User: The target is an MmcQ/YjbR family DNA-binding protein from Bacillota: METRPYGELPLVFKLCGKVFAELYPEAGNYKITLKCEPTLADLYRRQFTDAVVRGYHCPRALWPYWNTVYFDKVPHDLIKRMIDHSYLEVVKKLTKVQRAGLPQNE

The starting binder is a nanobody: QVQLVESGGGSVQAGGSLRLSCAASGNTSSVFAYGWFRQGPGKEREGVASIYFDGILTYYTDSVKGRFTISQDNAKNTIYLQMNSLKPEDTAMYFCAGKGYVRRGGRVVGTFDYWGRGTQVTVSS

Co-folded model of the target and the binder:
Amino acid sequence: METRPYGELPLVFKLCGKVFAELYPEAGNYKITLKCEPTLADLYRRQFTDAVVRGYHCPRALWPYWNTVYFDKVPHDLIKRMIDHSYLEVVKKLTKVQRAGLPQNE
Amino acid sequence: QVQLVESGGGSVQAGGSLRLSCAASGNTSSVFAYGWFRQGPGKEREGVASIYFDGILTYYTDSVKGRFTISQDNAKNTIYLQMNSLKPEDTAMYFCAGKGYVRRGGRVVGTFDYWGRGTQVTVSS
Repeated sequence: METRPYGELPLVFKLCGKVFAELYPEAGNYKITLKCEPTLADLYRRQFTDAVVRGYHCPRALWPYWNTVYFDKVPHDLIKRMIDHSYLEVVKKLTKVQRAGLPQNE
Repeated sequence: QVQLVESGGGSVQAGGSLRLSCAASGNTSSVFAYGWFRQGPGKEREGVASIYFDGILTYYTDSVKGRFTISQDNAKNTIYLQMNSLKPEDTAMYFCAGKGYVRRGGRVVGTFDYWGRGTQVTVSS
């Protein structure tokens, strides 16, 4: 299929207007940019030095909070947990009304 | 190798609903993304909806947002497209697609795109 079947890249995933994932699902550079609690974000970058880096095109102020993950280089179940973690980090920034509107256990 | 077989197409009146199915078989554990694409008369093929990482992320083109739902049943290796509030503009051949890792020596060296043969959806006014 063509490289941009869904519009422009990256694919942007939002929760109540807030981004929690930016995905490049194309050949040559499979990566996803995700929000992460700063201590854990640093741990992942140290543990996976080739595969987890500071957020792609992120300004320096956001470096503690966002990682870019080359998802073809990490275990599949770990990438799923990283995505879930990013979602939950964004949930922390929502109002009580916004949280009440979410699917159960989100 | 992965095989994709679509079903569920047909003719409906505007405002109606259809559910498309895409049965996946073969080395499906290597597939990290599935999607539905469509090609209407005289148009280029376009993406409709996609689903990533065993169902965790879903994406929709703007023209179907709120009307179509993509889902994945991992136990059945089947991807669905629930199409509600159908419009004549949704008339097209609908294709299931998948993108899977290609591995050599345990390392990912690329990806491969898999395509179904398509199923026709016709929406009449």

Where do they meet?

Expert: The binder's CDR2 covers a hydrophobic patch formed by the target's strand residues Leu11, Phe13, Phe20 and Leu23 and helix residues Ile79 and Ile83. CDR1 and CDR3 reach target loops around Tyr30, Phe71 and Asp72, while the framework meets the target's N-terminus. Numbering is sequential along each chain, not by an antibody scheme.

All structures and binding effects here are computed, not measured. Each trial is compared with the parent, the best design so far.

User: What does F32R/L57V do?

Expert: It underperforms badly in silico, with no reliable pose. In the parent, CDR1's Phe32 rests on target Tyr30 and Phe71, and CDR2's Leu57 on target Phe13, Phe20 and Ile83. Arginine brings charge to an aromatic patch and valine has less reach, so either could be responsible.

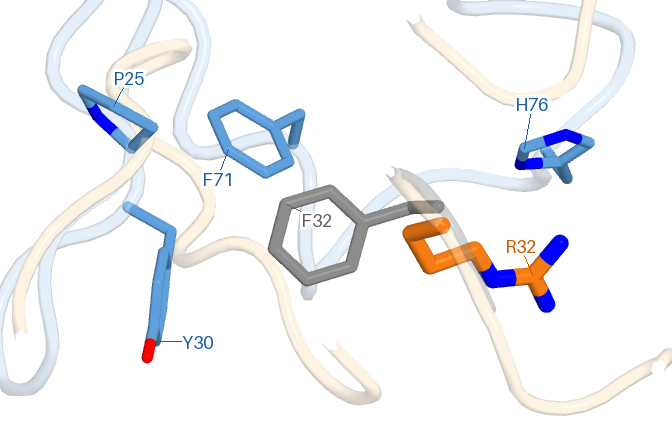
F32R overlaid on the parent's pose near target Tyr30 and Phe71, with the old side chain gray, the new orange and target residues blue. Only one of the repeated predictions is pictured each time, with dashes for its possible hydrogen bonds; the discussion ignores those that don't recur across predictions.

User: And D54N/Y59L/D113A?

Expert: This is predicted to be strongly deleterious, leaving the placement uncertain. In CDR2, Asp54 pairs with target Lys80 and hydrogen-bonds to His76, while Tyr59 covers target Tyr6, Leu11 and Phe13. Losing the charge or the ring may matter more than losing CDR3's Asp113, which only grazes target Met1.

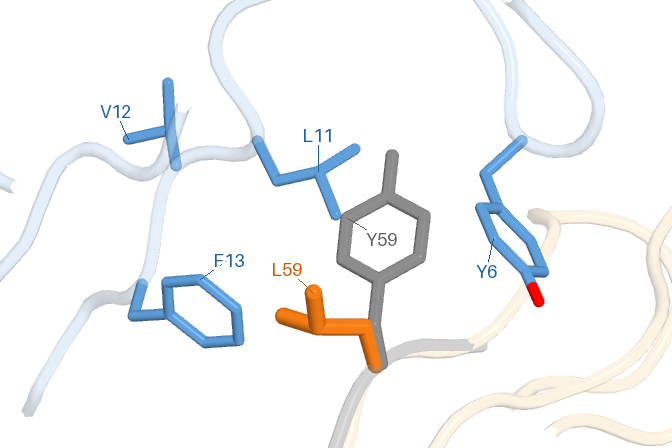
Y59L overlaid on the parent's pose, by target Tyr6, Leu11 and Phe13.

User: How does G35S/Y52V/L57I fare?

Expert: The modelled interaction gets much weaker, and no dependable complex emerges. CDR2's Tyr52 lies against target Leu11, Phe13 and Leu23, close to binder Leu57. Valine and isoleucine are hydrophobic too, but may fit that surface poorly. CDR1's Gly35 only brushes target Tyr6.

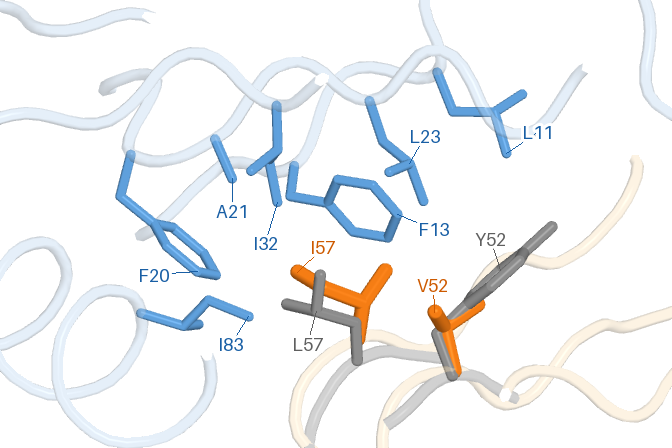
Y52V/L57I overlaid on the parent's pose, by target Leu11, Phe13, Phe20 and Leu23.

User: What about Y52N/Y59K/T111V?

Expert: It also underperforms heavily in silico, without a settled pose. Both CDR2 tyrosines give way to polar side chains, probably ill-suited to target Leu11 and Phe13. Valine also cannot keep the hydrogen bond from CDR3's Thr111 to target Tyr30.

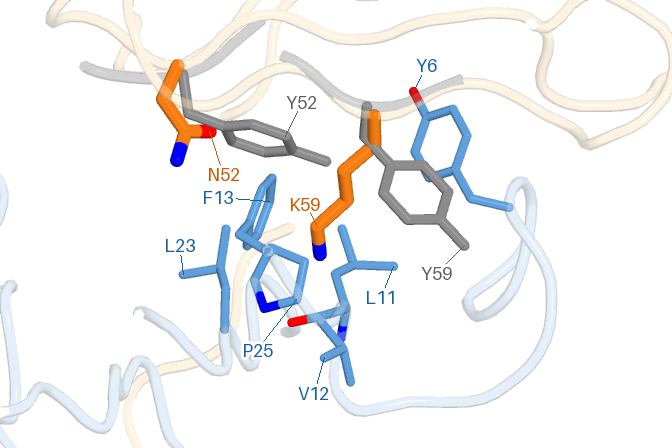
Y52N/Y59K overlaid on the parent's pose, by target Tyr6, Leu11, Phe13 and Leu23.

User: What happens with G110N/T111R?

Expert: It outperforms the parent in silico and replaces it. The contacts don't explain why: binder Thr111's hydrogen bond and packing with target Tyr30 disappear, and neither new CDR3 residue touches the target consistently. That bond is evidently dispensable here.

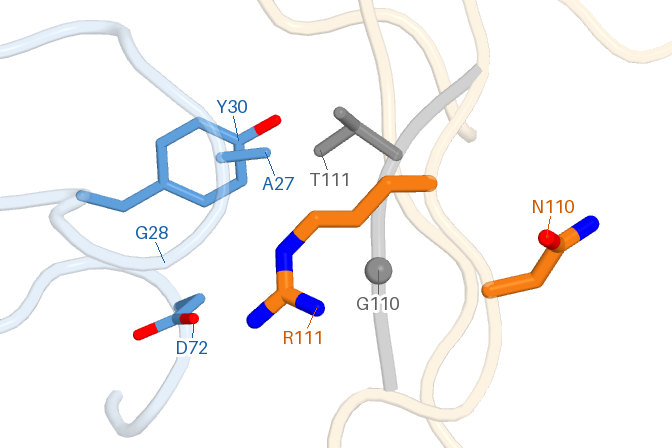
G110N/T111R near target Ala27, Gly28, Tyr30 and Asp72.

User: And F32D/D54N/R103I?

Expert: The predicted effect is severely deleterious, with no trustworthy pose. Aspartate replaces the binder ring that sits on target Pro25, Tyr30 and Phe71, and binder position 54 loses the charge that pairs with target Lys80. Both seem costlier than changing CDR3's Arg103, which hardly reaches target Asp72.

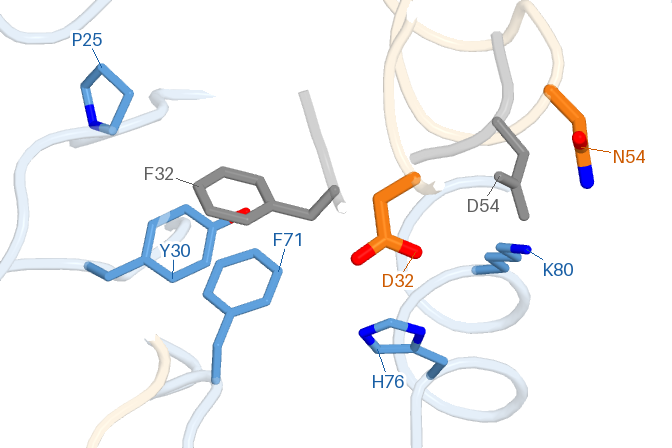
F32D/D54N near target Pro25, Tyr30, Phe71, His76 and Lys80.

User: What does L57Y/K99G give?

Expert: A much weaker modelled interaction and an unresolved pose. Tyrosine may be too bulky for binder Leu57's place among target Phe13, Phe20 and Ile83. Glycine also removes the side chain of CDR3's Lys99, which leans on target Pro25.

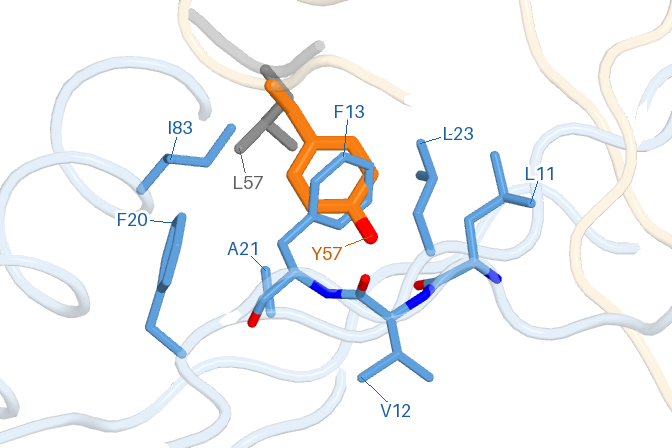
L57Y overlaid on the parent's pose, by target Phe13, Phe20 and Ile83.

User: How about K99L/D113W?

Expert: It underperforms by a wide margin in silico and cannot be placed reliably. Leucine may not reproduce binder Lys99's fit against target Pro25. Binder Asp113 has no lasting target contact, so any harm from tryptophan could come from crowding or reshaping CDR3.

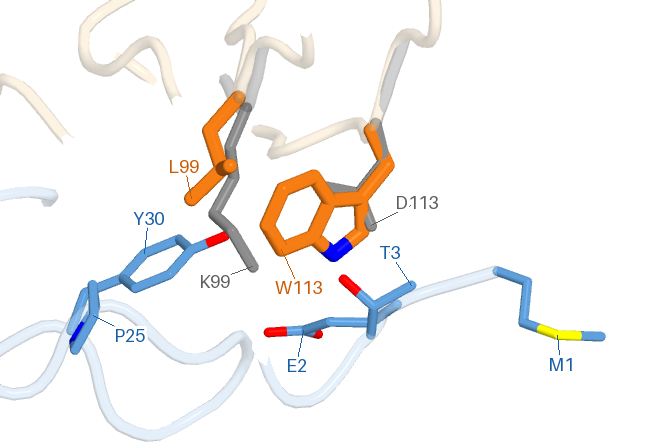
K99L/D113W overlaid on the parent's pose, by target Met1, Glu2, Pro25 and Tyr30.

User: And Y52R/L57I?

Expert: The pair is predicted to be highly deleterious, with no clear binding pose. Arginine puts a charge where binder Tyr52 meets target Leu11 and Leu23. Isoleucine changes the branching beside target Phe13, Phe20 and Ile83, and its share of the loss is unknown.

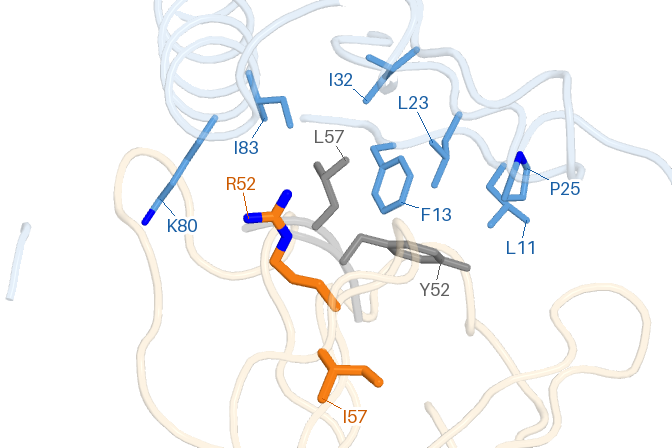
Y52R/L57I near target Leu11, Phe13, Leu23 and Ile83.

User: What is the outcome of R111S/D113A?

Expert: The modelled interaction weakens sharply, and the pose becomes unreliable. Neither CDR3 residue holds a regular target contact in the parent, so contacts offer no explanation. An effect on loop shape is possible.

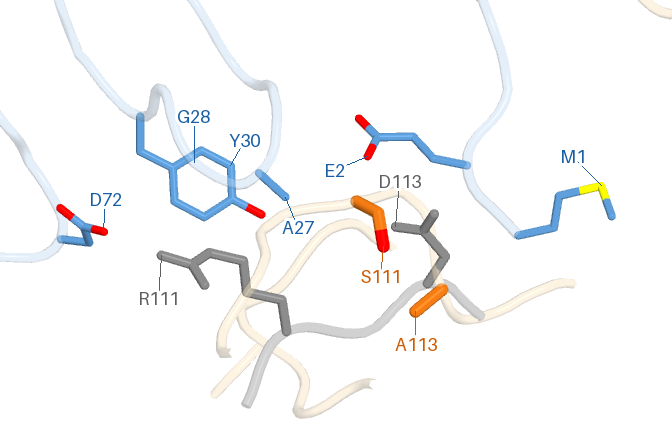
R111S/D113A overlaid on the parent's pose, by target Glu2, Ala27 and Tyr30.

User: What about Y101W/R103G/V109I?

Expert: These CDR3 changes are predicted to be beneficial and are carried forward. Binder Tyr101 packs against target Tyr30, Phe71 and Asp72; the larger tryptophan keeps the latter two and reaches His76. Binder Ile109 gains target Glu26, while Gly103 skims target Ala27 and Tyr30. Binder Lys99 picks up target Tyr30, though binder Asp54 loses its bond to target His76. The new packing may help, but no single change can be credited.

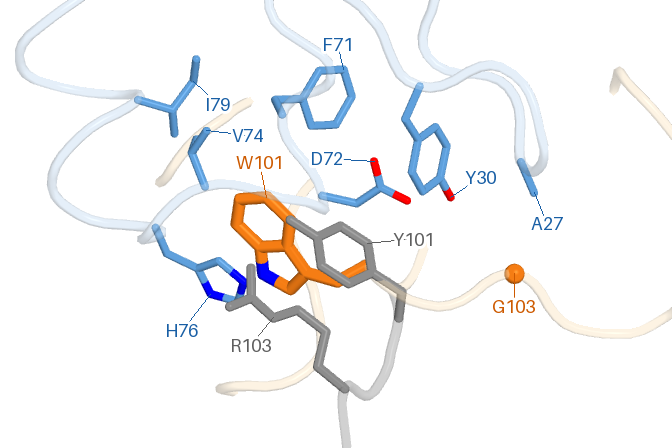
Y101W/R103G near target Ala27, Tyr30, Phe71, Asp72 and His76.

User: How does T58L/W101Y/F112L do?

Expert: It underperforms in silico. Binder Tyr101 keeps tryptophan's partners and even hydrogen-bonds to target His76, and CDR2's position 58 still only grazes target Phe13. However, leucine at CDR3's 112 keeps target Tyr6 but loses Pro5. Binder Asn110 also leaves Pro5, and binder Lys99 loses its hydrogen bond to target Pro25's backbone, suggesting a looser loop.

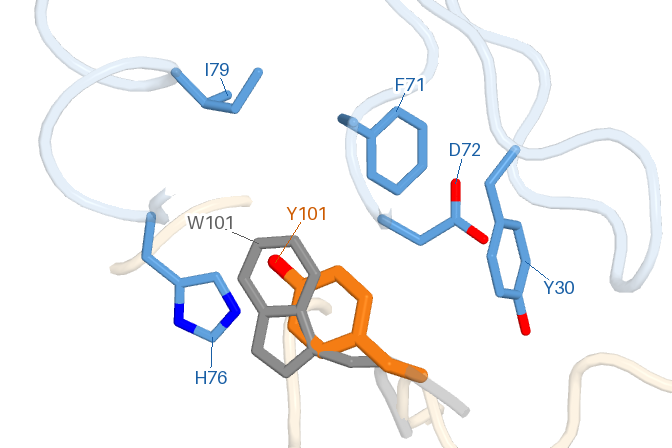
W101Y near target Phe71, Asp72 and His76.

User: And N110S/F112L?

Expert: The modelled interaction becomes far weaker, and the binder shifts. In the parent, binder Asn110 and Phe112 both touch target Pro5, and Phe112 also meets Tyr6. Neither smaller replacement stays in contact, and binder Gly100 loses its backbone hydrogen bond to target Tyr30. New CDR3 contacts elsewhere apparently fail to compensate.

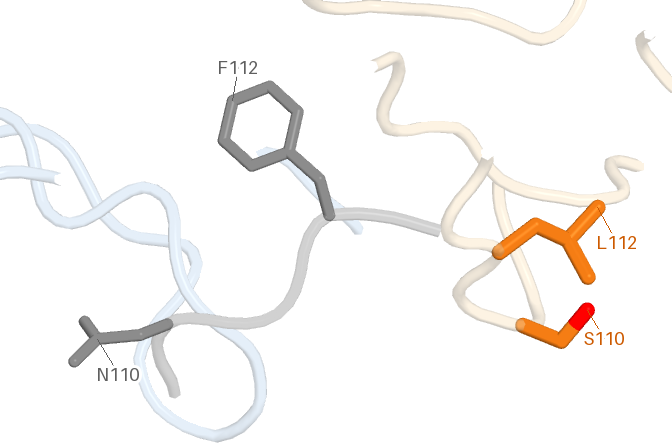
N110S/F112L, with the parent overlaid on the new pose.

User: What does Y59I/F112G do?

Expert: It is predicted to be deleterious, and the pose moves. Binder Ile59 still meets target Tyr6 and Leu11, but Gly112 has no side chain to cover target Pro5 and Tyr6. Binder Ala49 and Ser50 gain backbone hydrogen bonds to target Tyr6, while binder Lys99 and Asn110 lose contacts. The missing Phe112 ring is a plausible cause.

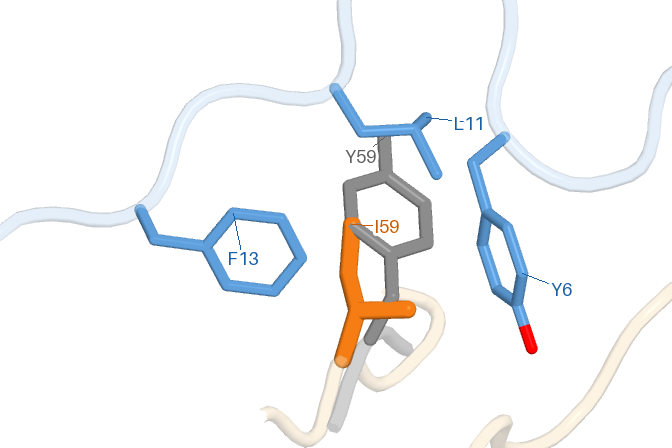
Y59I near target Tyr6, Leu11 and Phe13.

User: How about F32Y/W101E?

Expert: In silico, it underperforms greatly. Binder Tyr32 retains target Tyr30 and Phe71 but loses Pro25. Binder Glu101 gives up tryptophan's packing on target Phe71, Asp72 and His76, only brushing Tyr30 and His76. A smaller, acidic side chain near target Asp72 probably suits this spot poorly.

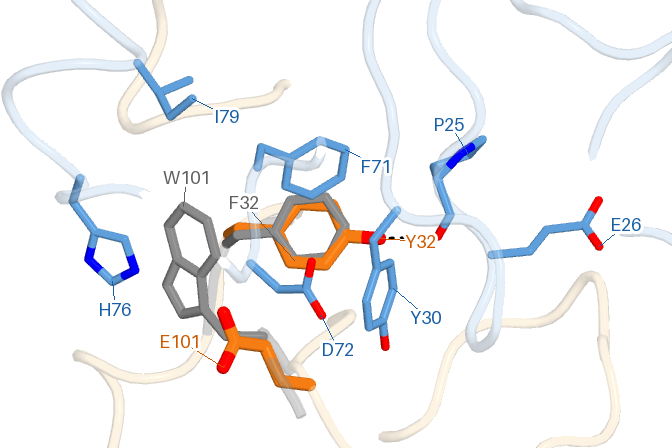
F32Y/W101E near target Pro25, Tyr30, Phe71, Asp72 and His76.

User: And Y52D/F53K?

Expert: The prediction is strongly deleterious, with no credible pose. CDR2's Phe53 nestles among target Leu23, Phe71, Ile79 and Ile83, beside binder Tyr52. Replacing both rings with charges likely sacrifices hydrophobic packing, and burying those charges would be costly.

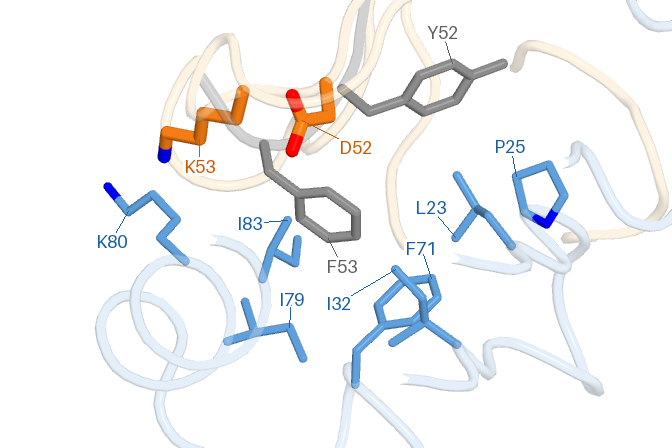
Y52D/F53K overlaid on the parent's pose, by target Leu23, Phe71, Ile79 and Ile83.

User: What happens with F32W/Y52W/Y59N?

Expert: The modelled interaction gets much weaker, and the placement is uncertain. Tryptophans may overfill the spaces at binder 32, by target Tyr30 and Phe71, and binder 52, by target Leu11 and Leu23. Asparagine also removes binder Tyr59's ring from target Tyr6 and Leu11, so bulk alone cannot be blamed.

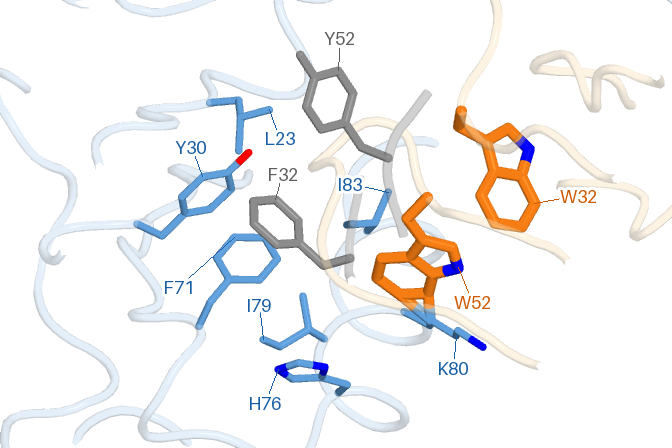
F32W/Y52W near target Leu23, Tyr30 and Phe71.

User: What about V108K/I109N?

Expert: It outperforms the parent in silico and is kept. In CDR3, Val108's contact with target Glu2 gives way to Lys108 packing on target Glu26 and Asn29. Binder 109 trades packing on Glu26 for a backbone-to-backbone hydrogen bond with target Ala27. Binder Arg111 now forms a salt bridge with target Glu2, binder Asn110 reaches target Leu9, and framework Ala49 makes a backbone hydrogen bond to target Tyr6. Polar residues plausibly suit this polar target loop.

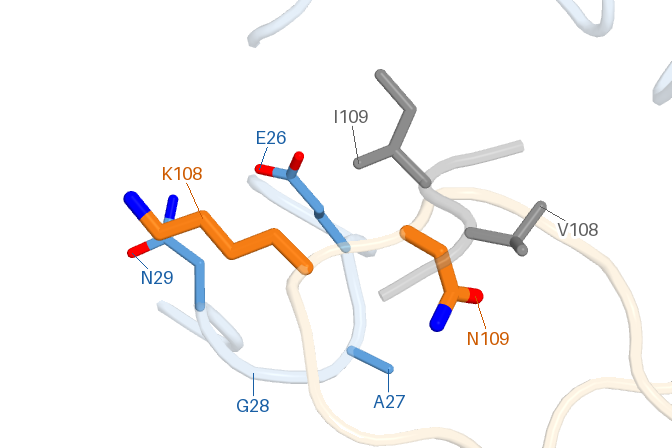
V108K/I109N near target Glu26, Ala27 and Asn29, with the parent overlaid on the new pose.

User: Which design is best overall?

Expert: That one, which differs from the start by Y101W/R103G/V108K/V109N/G110N/T111R, all in CDR3. Its modelled interaction is far stronger than the start's, and its interface is confidently predicted.

Its sequence is: QVQLVESGGGSVQAGGSLRLSCAASGNTSSVFAYGWFRQGPGKEREGVASIYFDGILTYYTDSVKGRFTISQDNAKNTIYLQMNSLKPEDTAMYFCAGKGWVGRGGRKNNRFDYWGRGTQVTVSS

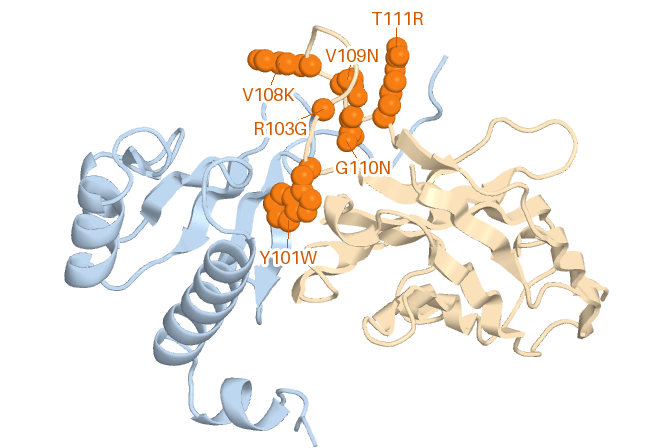
The final complex, with the target pale blue, the binder pale orange and side chains that differ from the start as orange spheres.

User: What does this target want from a binder?

Expert: The predictions favor keeping the hydrophobic core: binder Tyr52, Phe53, Ile56, Leu57 and Tyr59 over the target's strands and helix, Phe32 against target Tyr30 and Phe71, and acidic Asp54 beside target Lys80.

In CDR3, they favor a large aromatic at 101 near target Phe71 and His76, Lys99 against target Pro25, and Phe112 against target Tyr6. Polar residues at binder 108 to 111 suit the target's Glu26 to Asn29 loop and N-terminal stretch, including Glu2.

Changes always come in groups, so these preferences are inferences. The predictions argue against adding charge to the hydrophobic patch, resizing the core side chains, or shrinking binder Phe112.